The starting design was a 118-residue nanobody sitting against a mostly helical patch of its target, a DUF4286 family protein from Chitinophagaceae. All structures and binding outcomes here were computed, and none was measured.

Target sequence: MLIYNITMQAEWQIHDAWLLWMYETYLPYAMESGCFEKYQLVQLLETDDSEGPTYALQLYAQSKADYNRYLELYLPQIEHQSLEKWEGSLVSFATLMQVVE

Starting nanobody: QVQLQESGGGLVQAGGSLRLSCAASGYTSGIPVMGWYRQAPGKEREFVAAIINGRSEVYADSVKGRFTISRDNAKNTVYLQMNSLKPEDTAVYYCAAIPPDPSLPRYWGQGTQVTVSS

A model of the two together, with the target as the first chain:
């Protein structure tokens, strides 16, 4: 089981609208790809949130092949939408993790 | 499945107030977002307000400062308090819920009419 973890910092001025967009648009799109079995959206605590809160979206893939299919076929479109909508008010980076336990 | 039932619509004079309710029934565990949309005759359905799992409230610019969304988790009910109503608020108001499984479609209520007379 792999976790595609996307860390996102949303500036305070966009935070509420961005969180709604995550539930209305991003999560349905990611899950409808069929590449992931489940998700978890969490907020990072004990971080510098002076410019905005930081969240992690964890997308659980059964295989590396599912993760690679998402990156190649699905991710570019939603990243493009996100950049158009939020521009520099949303900063993100991703890590691929392996479930150990 | 989730079923949504709106109530509280009606006729009110401009400047008046109404409170809409939306009760969710069925498999309501873990619904992350509940909210309100409205549709005036001849127009597209538009966003009004949403509440995200007790964390965030989002309002359309046209209603900000006049409308307040709230949620009673024990009753699985969302409310829209509408103050300082204007004739342009006249519409059918629809309750909506986003299921915890994002691959499922959004749930919609049947709508309740709000009419604001001048």
């Amino acid at each position: 089981m792999l976790i595609y973890n996307i860390t996102m910092q949303a500036e305070w001025q966009i935070h509420d609208a961005w969180l709604l967009w995550m539930y209305e648009t991003y999560l349905p799109y990611a899950m409808e790809s069929g590449c992931f079995e489940k998700y978890q959206l969490v907020q990072l605590l004990e971080t510098d949130d002076s410019e905005g809160p930081t969240y992690a979206l964890q997308l659980y893939a059964q295989s590396k092949a599912d993760y690679n299919r998402y990156l190649e076929l699905y991710l570019p479109q939603i990243e493009h939408q996100s950049l158009e909508k939020w521009e520099g008010s949303l900063v993100s980076f991703a890590t691929l993790m392996q479930v150990v336990e | 499945q989730v079923q949504l039932q709106e109530s509280g619509g009606g006729l009110v004079q401009a400047g008046g107030s109404l409170r809409l309710s939306c009760a969710a029934s069925g498999y309501t565990s873990g619904i992350p977002v509940m909210g309100w949309y409205r549709q005036a005759p001849g127009k597209e359905r538009e966003f009004v307000a949403a509440i995200i799992n007790g964390r965030s409230e989002v309002y359309a610019d046209s209603v900000k400062g006049r409308f307040t969304i709230s949620r009673d988790n024990a009753k699985n009910t969302v409310y829209l308090q509408m103050n300082s109503l204007k004739p342009e608020d006249t519409a059918v108001y629809y309750c909506a819920a986003i299921p915890p499984d994002p691959s499922l479609p959004r749930y919609w209520g049947q709508g309740t009419q709000v009419t604001v007379s001048s």

Numbering runs sequentially along each chain and follows no antibody scheme. The target's Leu19, Leu20 and Tyr23 formed a hydrophobic center, covered by the nanobody's Pro32 and Val33 (CDR1), Phe47 (framework), Ala50, Ile52 and Val58 (CDR2), and Ile98 (CDR3). Nearby, target Glu24 took a hydrogen bond from framework Tyr37 and a salt bridge from CDR3 Arg106. CDR2 also reached target Asp16 and Gln43, while CDR3 extended to target Leu27, Pro28, Met31 and Tyr39.

Each trial was compared with the reference, meaning the best design up to that point.

## Trial 1: Arg55Val and Glu57Trp

Both swaps were in CDR2, where Arg55 hydrogen-bonded to target Gln43 and Glu57 only grazed target Asp16. The pair made for a worse predicted binder and was dropped.

Val55 found no lasting partner, and Trp57, for all its size, still only grazed Asp16. The binder's Ala50 and Ser56 also lost their packing on target Leu20 and Asp16, respectively, so the cost may have come from a general loosening of CDR2.

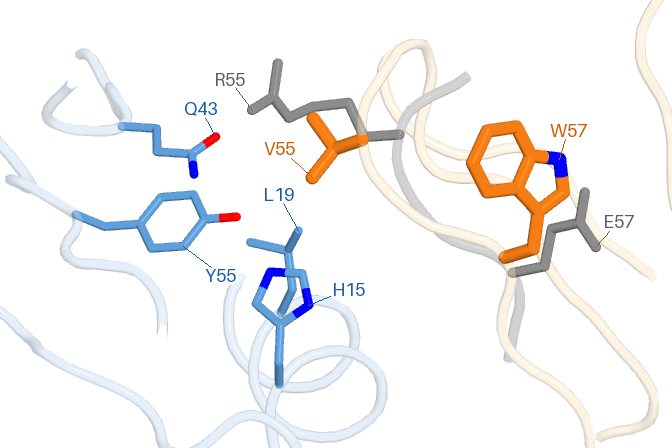
Arg55Val and Glu57Trp, with old side chains in gray, new ones in orange, and target His15, Leu19, Gln43 and Tyr55 in blue. Throughout, dashed lines are the polar contacts of just the one model drawn; the description keeps to bonds found in a majority of the models.

## Trial 2: Val33Ile and Pro102Leu

Val33 in CDR1 rested on target Tyr23, and Pro102 in CDR3 lay against target Leu27, Pro28, Met31 and Tyr39. Applied to the reference, these swaps strongly disfavored predicted binding.

The variant could not be placed reliably on the target. Both swaps kept hydrophobic character but added bulk, and one removed proline's backbone restraint, so crowding or a change in loop shape was plausible.

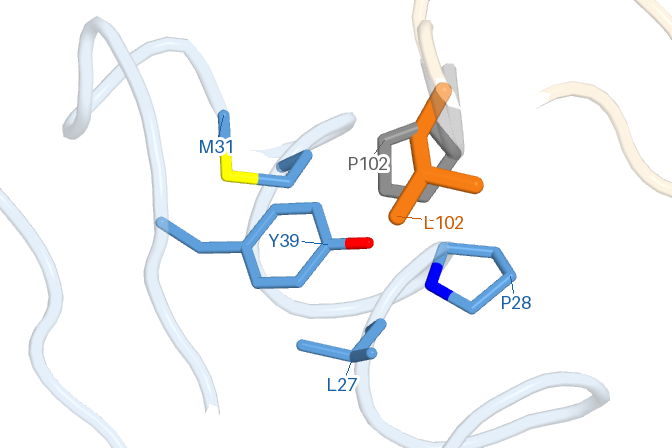
Pro102Leu overlaid on the reference pose, with target Leu27, Pro28, Met31 and Tyr39.

## Trial 3: Ser56Lys and Glu57Asn

In CDR2, Ser56 packed against target Asp16 and hydrogen-bonded to it, while Glu57 just brushed it. In this variant, the modelled association was far weaker than in the reference.

No dependable pose emerged. A lysine near an aspartate might look attractive, but opposite charges help most when the geometry lets them meet. The effect of Lys56 could not be separated from that of Asn57.

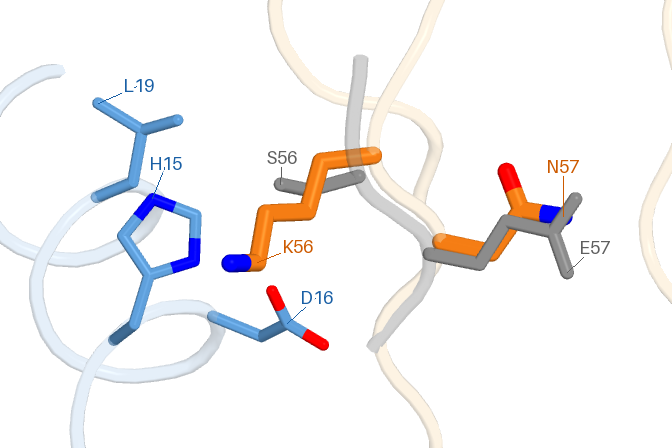
Ser56Lys and Glu57Asn overlaid on the reference pose, with target His15, Asp16 and Leu19.

## Trial 4: Ala50Arg and Ser103Lys

Ala50 in CDR2 sat against target Leu20, whereas Ser103 in CDR3 only skimmed target Met31 and Glu32. Together the swaps made for a far worse predicted binder.

There was no trustworthy complex to inspect. Arg50 was the more natural suspect, since it put a long, charged side chain where a methyl group had met a leucine.

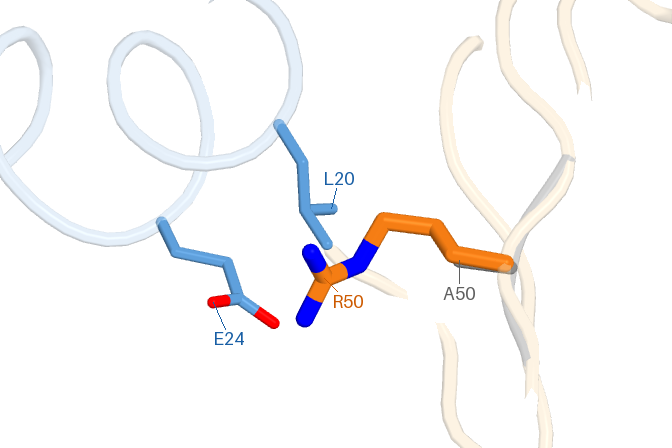
Ala50Arg overlaid on the reference pose, with target Leu20 and Glu24.

## Trial 5: Pro32Val and Ser56Thr

Pro32 in CDR1 leaned on target Tyr23, and Ser56 in CDR2 held its hydrogen bond to target Asp16. Applied to the reference, the two swaps disfavored computed binding.

Val32 still met Tyr23, and Thr56 touched Asp16 but without the hydrogen bond. The binder also lost the link from Arg55 to target Gln43 and the contact of Ile98 with Tyr23. These uncompensated losses probably added up, though neither swap could be blamed alone.

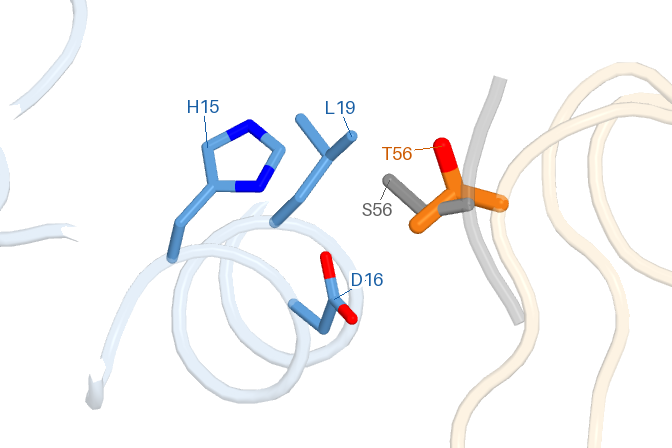
Ser56Thr beside target His15, Asp16 and Leu19.

## Trial 6: Ile52Leu and Ser56Trp

Ile52 in CDR2 covered target Leu19, Leu20 and Tyr23, with Ser56 nearby on target Asp16. The variant's predicted hold on the target was far weaker than the reference's.

It had no convincing placement. Leucine matches isoleucine in size but branches farther from the backbone, which may have spoiled a close fit. The bulky tryptophan could also have been responsible.

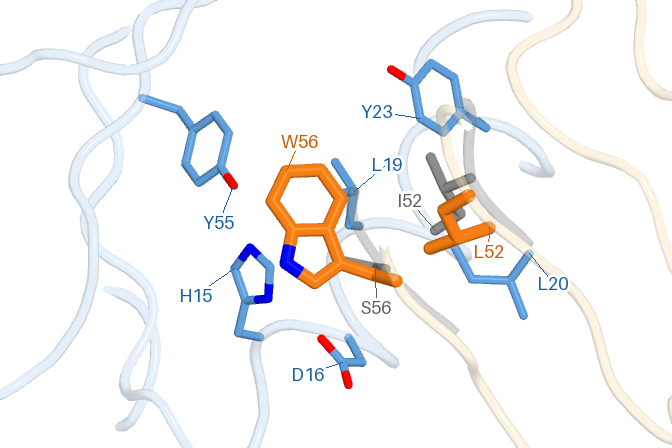
Ile52Leu and Ser56Trp with target His15, Asp16, Leu19, Leu20, Tyr23 and Tyr55.

## Trial 7: Arg55Glu and Pro102Arg

The binder's Arg55 reached target Gln43, and its Pro102 occupied the patch around target Leu27 and Pro28. Against the target, this pair was predicted to make a far worse binder.

The pose was too uncertain to yield contacts. Arginine seemed a poor match for that largely nonpolar patch, although the charge reversal in CDR2 may have contributed.

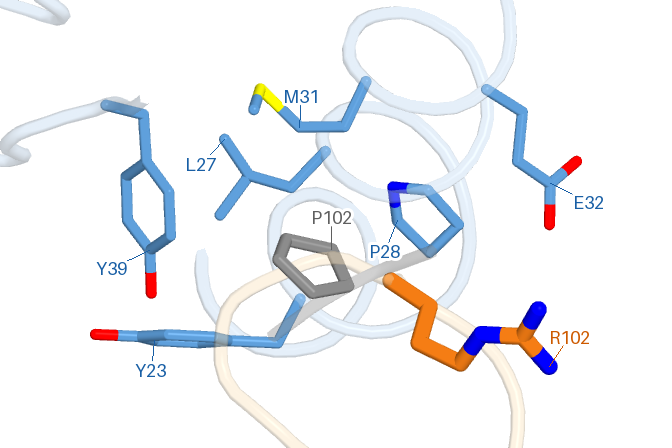
Pro102Arg overlaid on the reference pose, with target Tyr23, Leu27, Pro28, Met31, Glu32 and Tyr39.

## Trial 8: Ile52Met and Pro102Asp

The binder's Ile52 lay on the hydrophobic center, and its Pro102 on target Leu27, Pro28, Met31 and Tyr39. Applied to the reference, these swaps heavily disfavored modelled binding.

No reliable arrangement was found. Methionine is longer and more flexible than isoleucine, and aspartate is costly to bury against nonpolar groups, so both contact areas may have suffered.

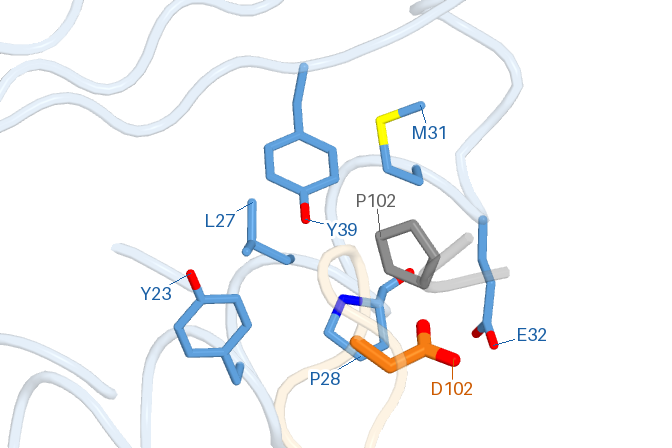
Pro102Asp overlaid on the reference pose, with target Tyr23, Leu27, Pro28, Met31, Glu32 and Tyr39.

## Trial 9: Val58Ile and Arg106Trp

Val58 in CDR2 contacted target Asp16 and Leu20, while Arg106 in CDR3 formed the salt bridge with target Glu24. In this variant, computed binding was far weaker than in the reference.

The nanobody's position was left unresolved. Tryptophan cannot supply a positive charge to Glu24, which offered one explanation, and crowding by the larger Ile58 offered another.

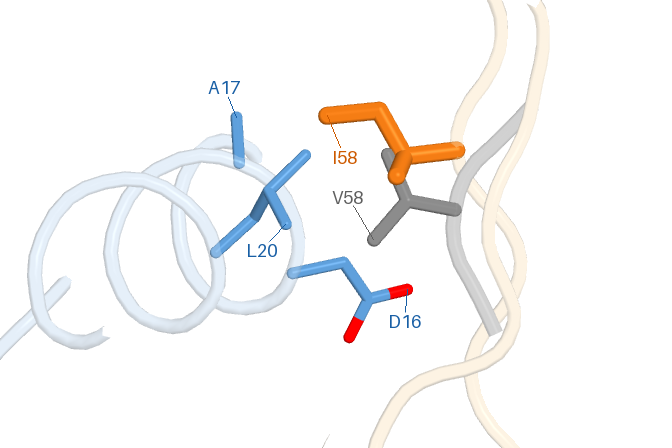
Val58Ile beside target Asp16, Ala17 and Leu20.

## Trial 10: Ile52Glu and Arg106Gln

The binder's Ile52 touched target Leu19, Leu20 and Tyr23, and its Arg106 paired with target Glu24. Replacing both made for a far worse binder in the prediction.

No credible pose resulted. Either swap could have hurt, since one brought a carboxylate to the hydrophobic center and the other neutralized the partner of Glu24.

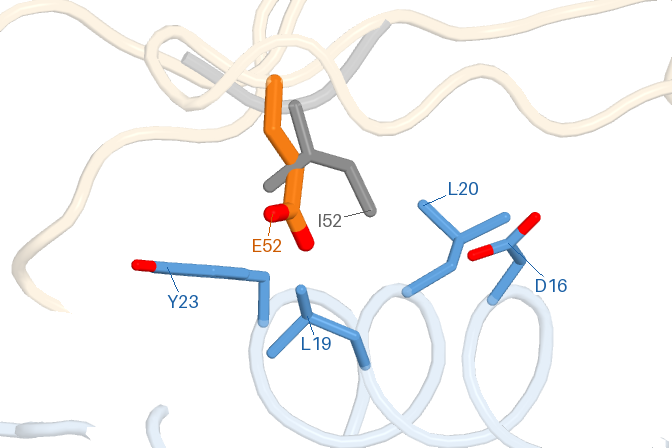
Ile52Glu overlaid on the reference pose, with target Asp16, Leu19, Leu20 and Tyr23.

## Trial 11: Ser56Tyr and Pro100Lys

The reference was still the starting design, with Ser56 hydrogen-bonded to target Asp16 and CDR3's Pro100 in faint contact with target Tyr39. Applied to it, these swaps favored predicted binding, and both were carried forward.

Tyr56 spread across target His15, Asp16 and Leu19, and Lys100 hydrogen-bonded to Tyr39 through its backbone. The binder's Val33 also gained target Leu20. These additions apparently outweighed the hydrogen bonds lost to target Asp16 and Gln43, though the credit belonged to the pair.

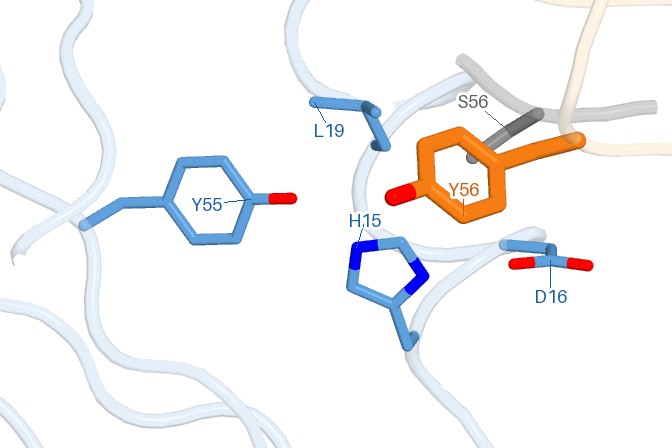
Ser56Tyr with target His15, Asp16, Leu19 and Tyr55.

## Trial 12: Ile52Val

This single swap trimmed one carbon from the CDR2 residue covering target Leu19, Leu20 and Tyr23. The modelled bond with the target was stronger than in the reference, so Val52 was kept.

Valine retained all three contacts, while the binder's Arg106 stopped packing against target Glu24. The contacts did not explain the gain. Perhaps a smaller side chain with the same beta branching fitted more comfortably.

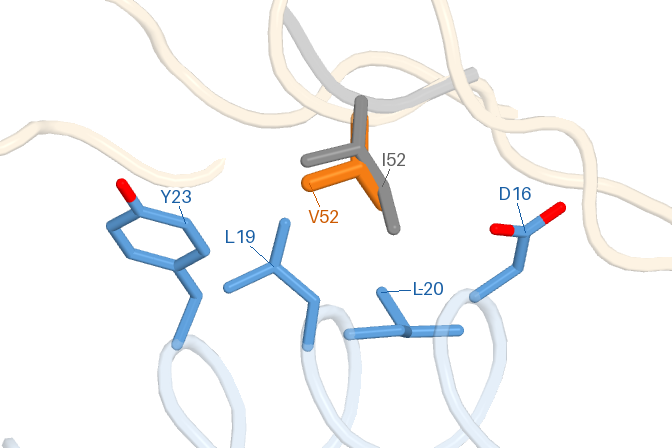
Ile52Val with target Asp16, Leu19, Leu20 and Tyr23.

## Trial 13: Pro32Val and Asp101Gly

Pro32 in CDR1 rested on target Tyr23, while Asp101 in CDR3 had no consistent contact. The pair made for a better predicted binder and became the reference.

Val32 stayed on Tyr23, but the CDR3 contacts shifted. Gly101 took over from Lys100 in making a backbone hydrogen bond to target Tyr39. The binder's Leu104 settled onto target Tyr23, Leu27 and Pro28 as Pro102 released the latter two. Since Pro32Val had also appeared in the weaker variant of trial 5, glycine's backbone freedom was a tempting explanation, but it was not tested alone.

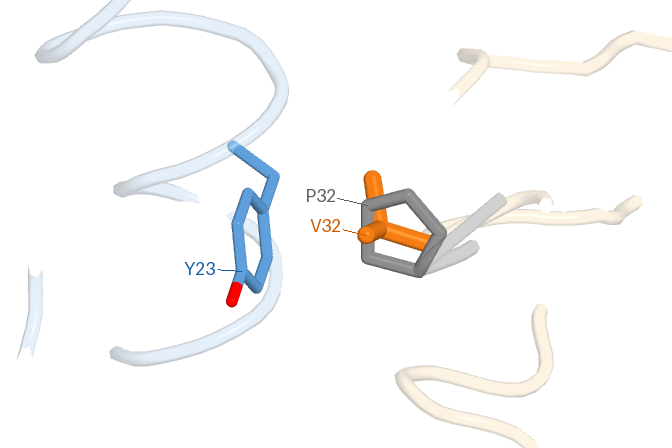
Pro32Val beside target Tyr23.

## Trial 14: Pro102Val

By now, Pro102 in CDR3 made only glancing contact with target Met31 and Tyr39. Applied to the reference, the swap strongly disfavored computed binding and was discarded.

The nanobody adopted a different pose, with Val102 against target Glu79, outside the original site. This suggested that proline mattered for shaping the loop even when it touched little, consistent with the poor results of the variants carrying leucine, arginine or aspartate there.

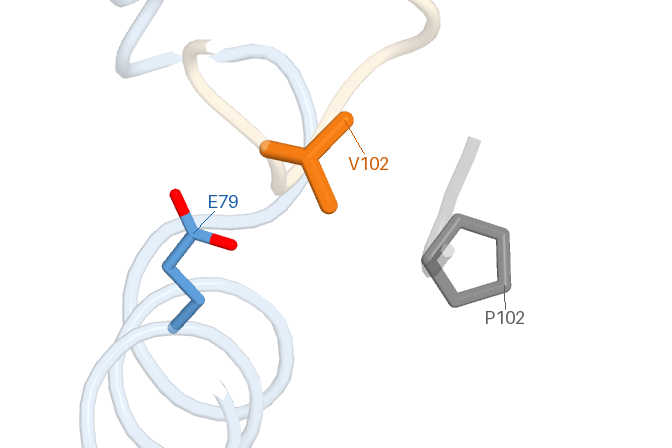
Pro102Val near target Glu79, with the previous binder overlaid on the new pose.

## Trial 15: Tyr56Arg

Tyr56 in CDR2 lay across target His15, Asp16 and Leu19. In the arginine variant, predicted binding was weaker than in the reference, so tyrosine stayed.

Arg56 still met His15 and Asp16 and added a salt bridge to the latter, but it lost Leu19. Ring packing was probably worth more here than an ion pair competing with water.

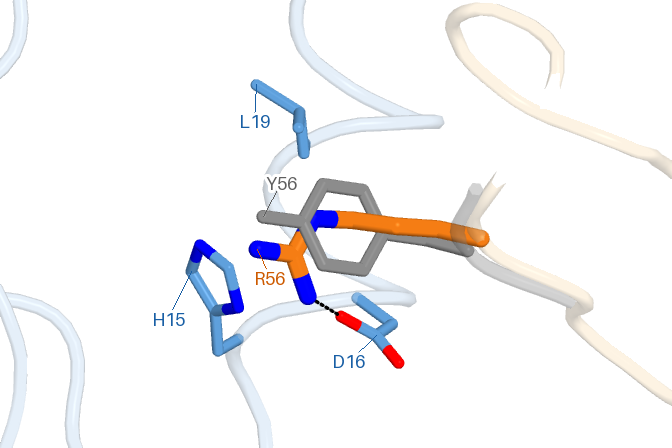
Tyr56Arg with target His15, Asp16 and Leu19.

## Trial 16: Asn53Leu and Arg106Lys

Asn53 in CDR2 scarcely reached target Leu19 and Tyr23, while Arg106 in this reference both packed against target Glu24 and formed a salt bridge with it. The swaps made for a better modelled binder, and both were kept.

Leu53 packed against Tyr23, and Lys106 preserved both interactions with Glu24. Extra hydrophobic coverage with the charge pair intact was the likely benefit, although neither swap was isolated.

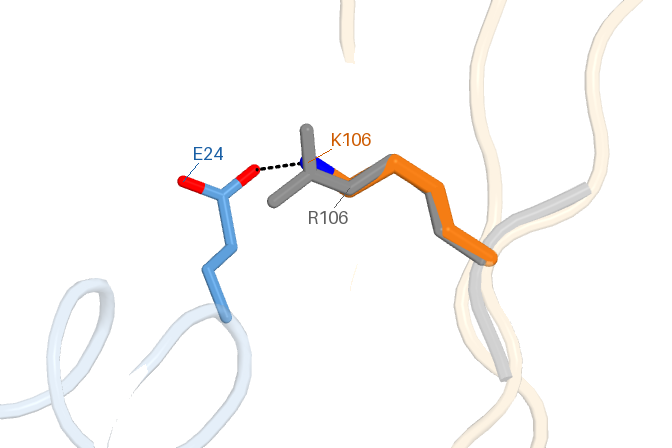
Arg106Lys beside target Glu24.

## The resulting design

The best design came from trial 16 and carried Pro32Val, Ile52Val, Asn53Leu, Ser56Tyr, Pro100Lys, Asp101Gly and Arg106Lys. It was predicted to bind far better than the start, with a confidently modelled interface.

Final nanobody: QVQLQESGGGLVQAGGSLRLSCAASGYTSGIVVMGWYRQAPGKEREFVAAIVLGRYEVYADSVKGRFTISRDNAKNTVYLQMNSLKPEDTAVYYCAAIPKGPSLPKYWGQGTQVTVSS

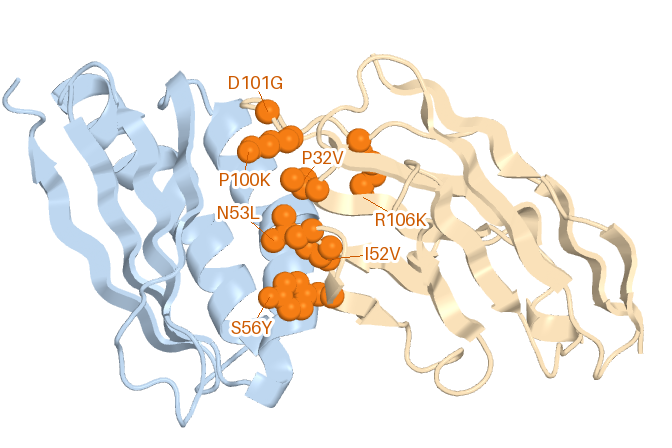
The final complex, with the target in pale blue, the binder in pale orange, and side chains that differ from the start as orange spheres.

The predictions favored close, nonpolar coverage of target Leu19, Leu20 and Tyr23, supplied by the binder's Val32, Val33, Phe47, Ala50, Val52, Leu53 and Val58. The clearest evidence was at position 52, where valine alone improved on isoleucine. At binder position 56, they preferred a tyrosine spanning target His15, Asp16 and Leu19 to an arginine making a salt bridge.

Target Glu24 was best served by the binder's Tyr37 and Ile98 together with a positive side chain at 106. Elsewhere in CDR3, the favored arrangement combined Gly101 and Pro102 with a hydrophobic Leu104 on target Tyr23, Leu27, Pro28 and Tyr39.

The predictions argued most firmly against replacing the binder's Pro102. With less certainty, because the swaps came in pairs, they also argued against charge at 50 or 52, leucine or methionine at 52, and losing the positive charge at 106.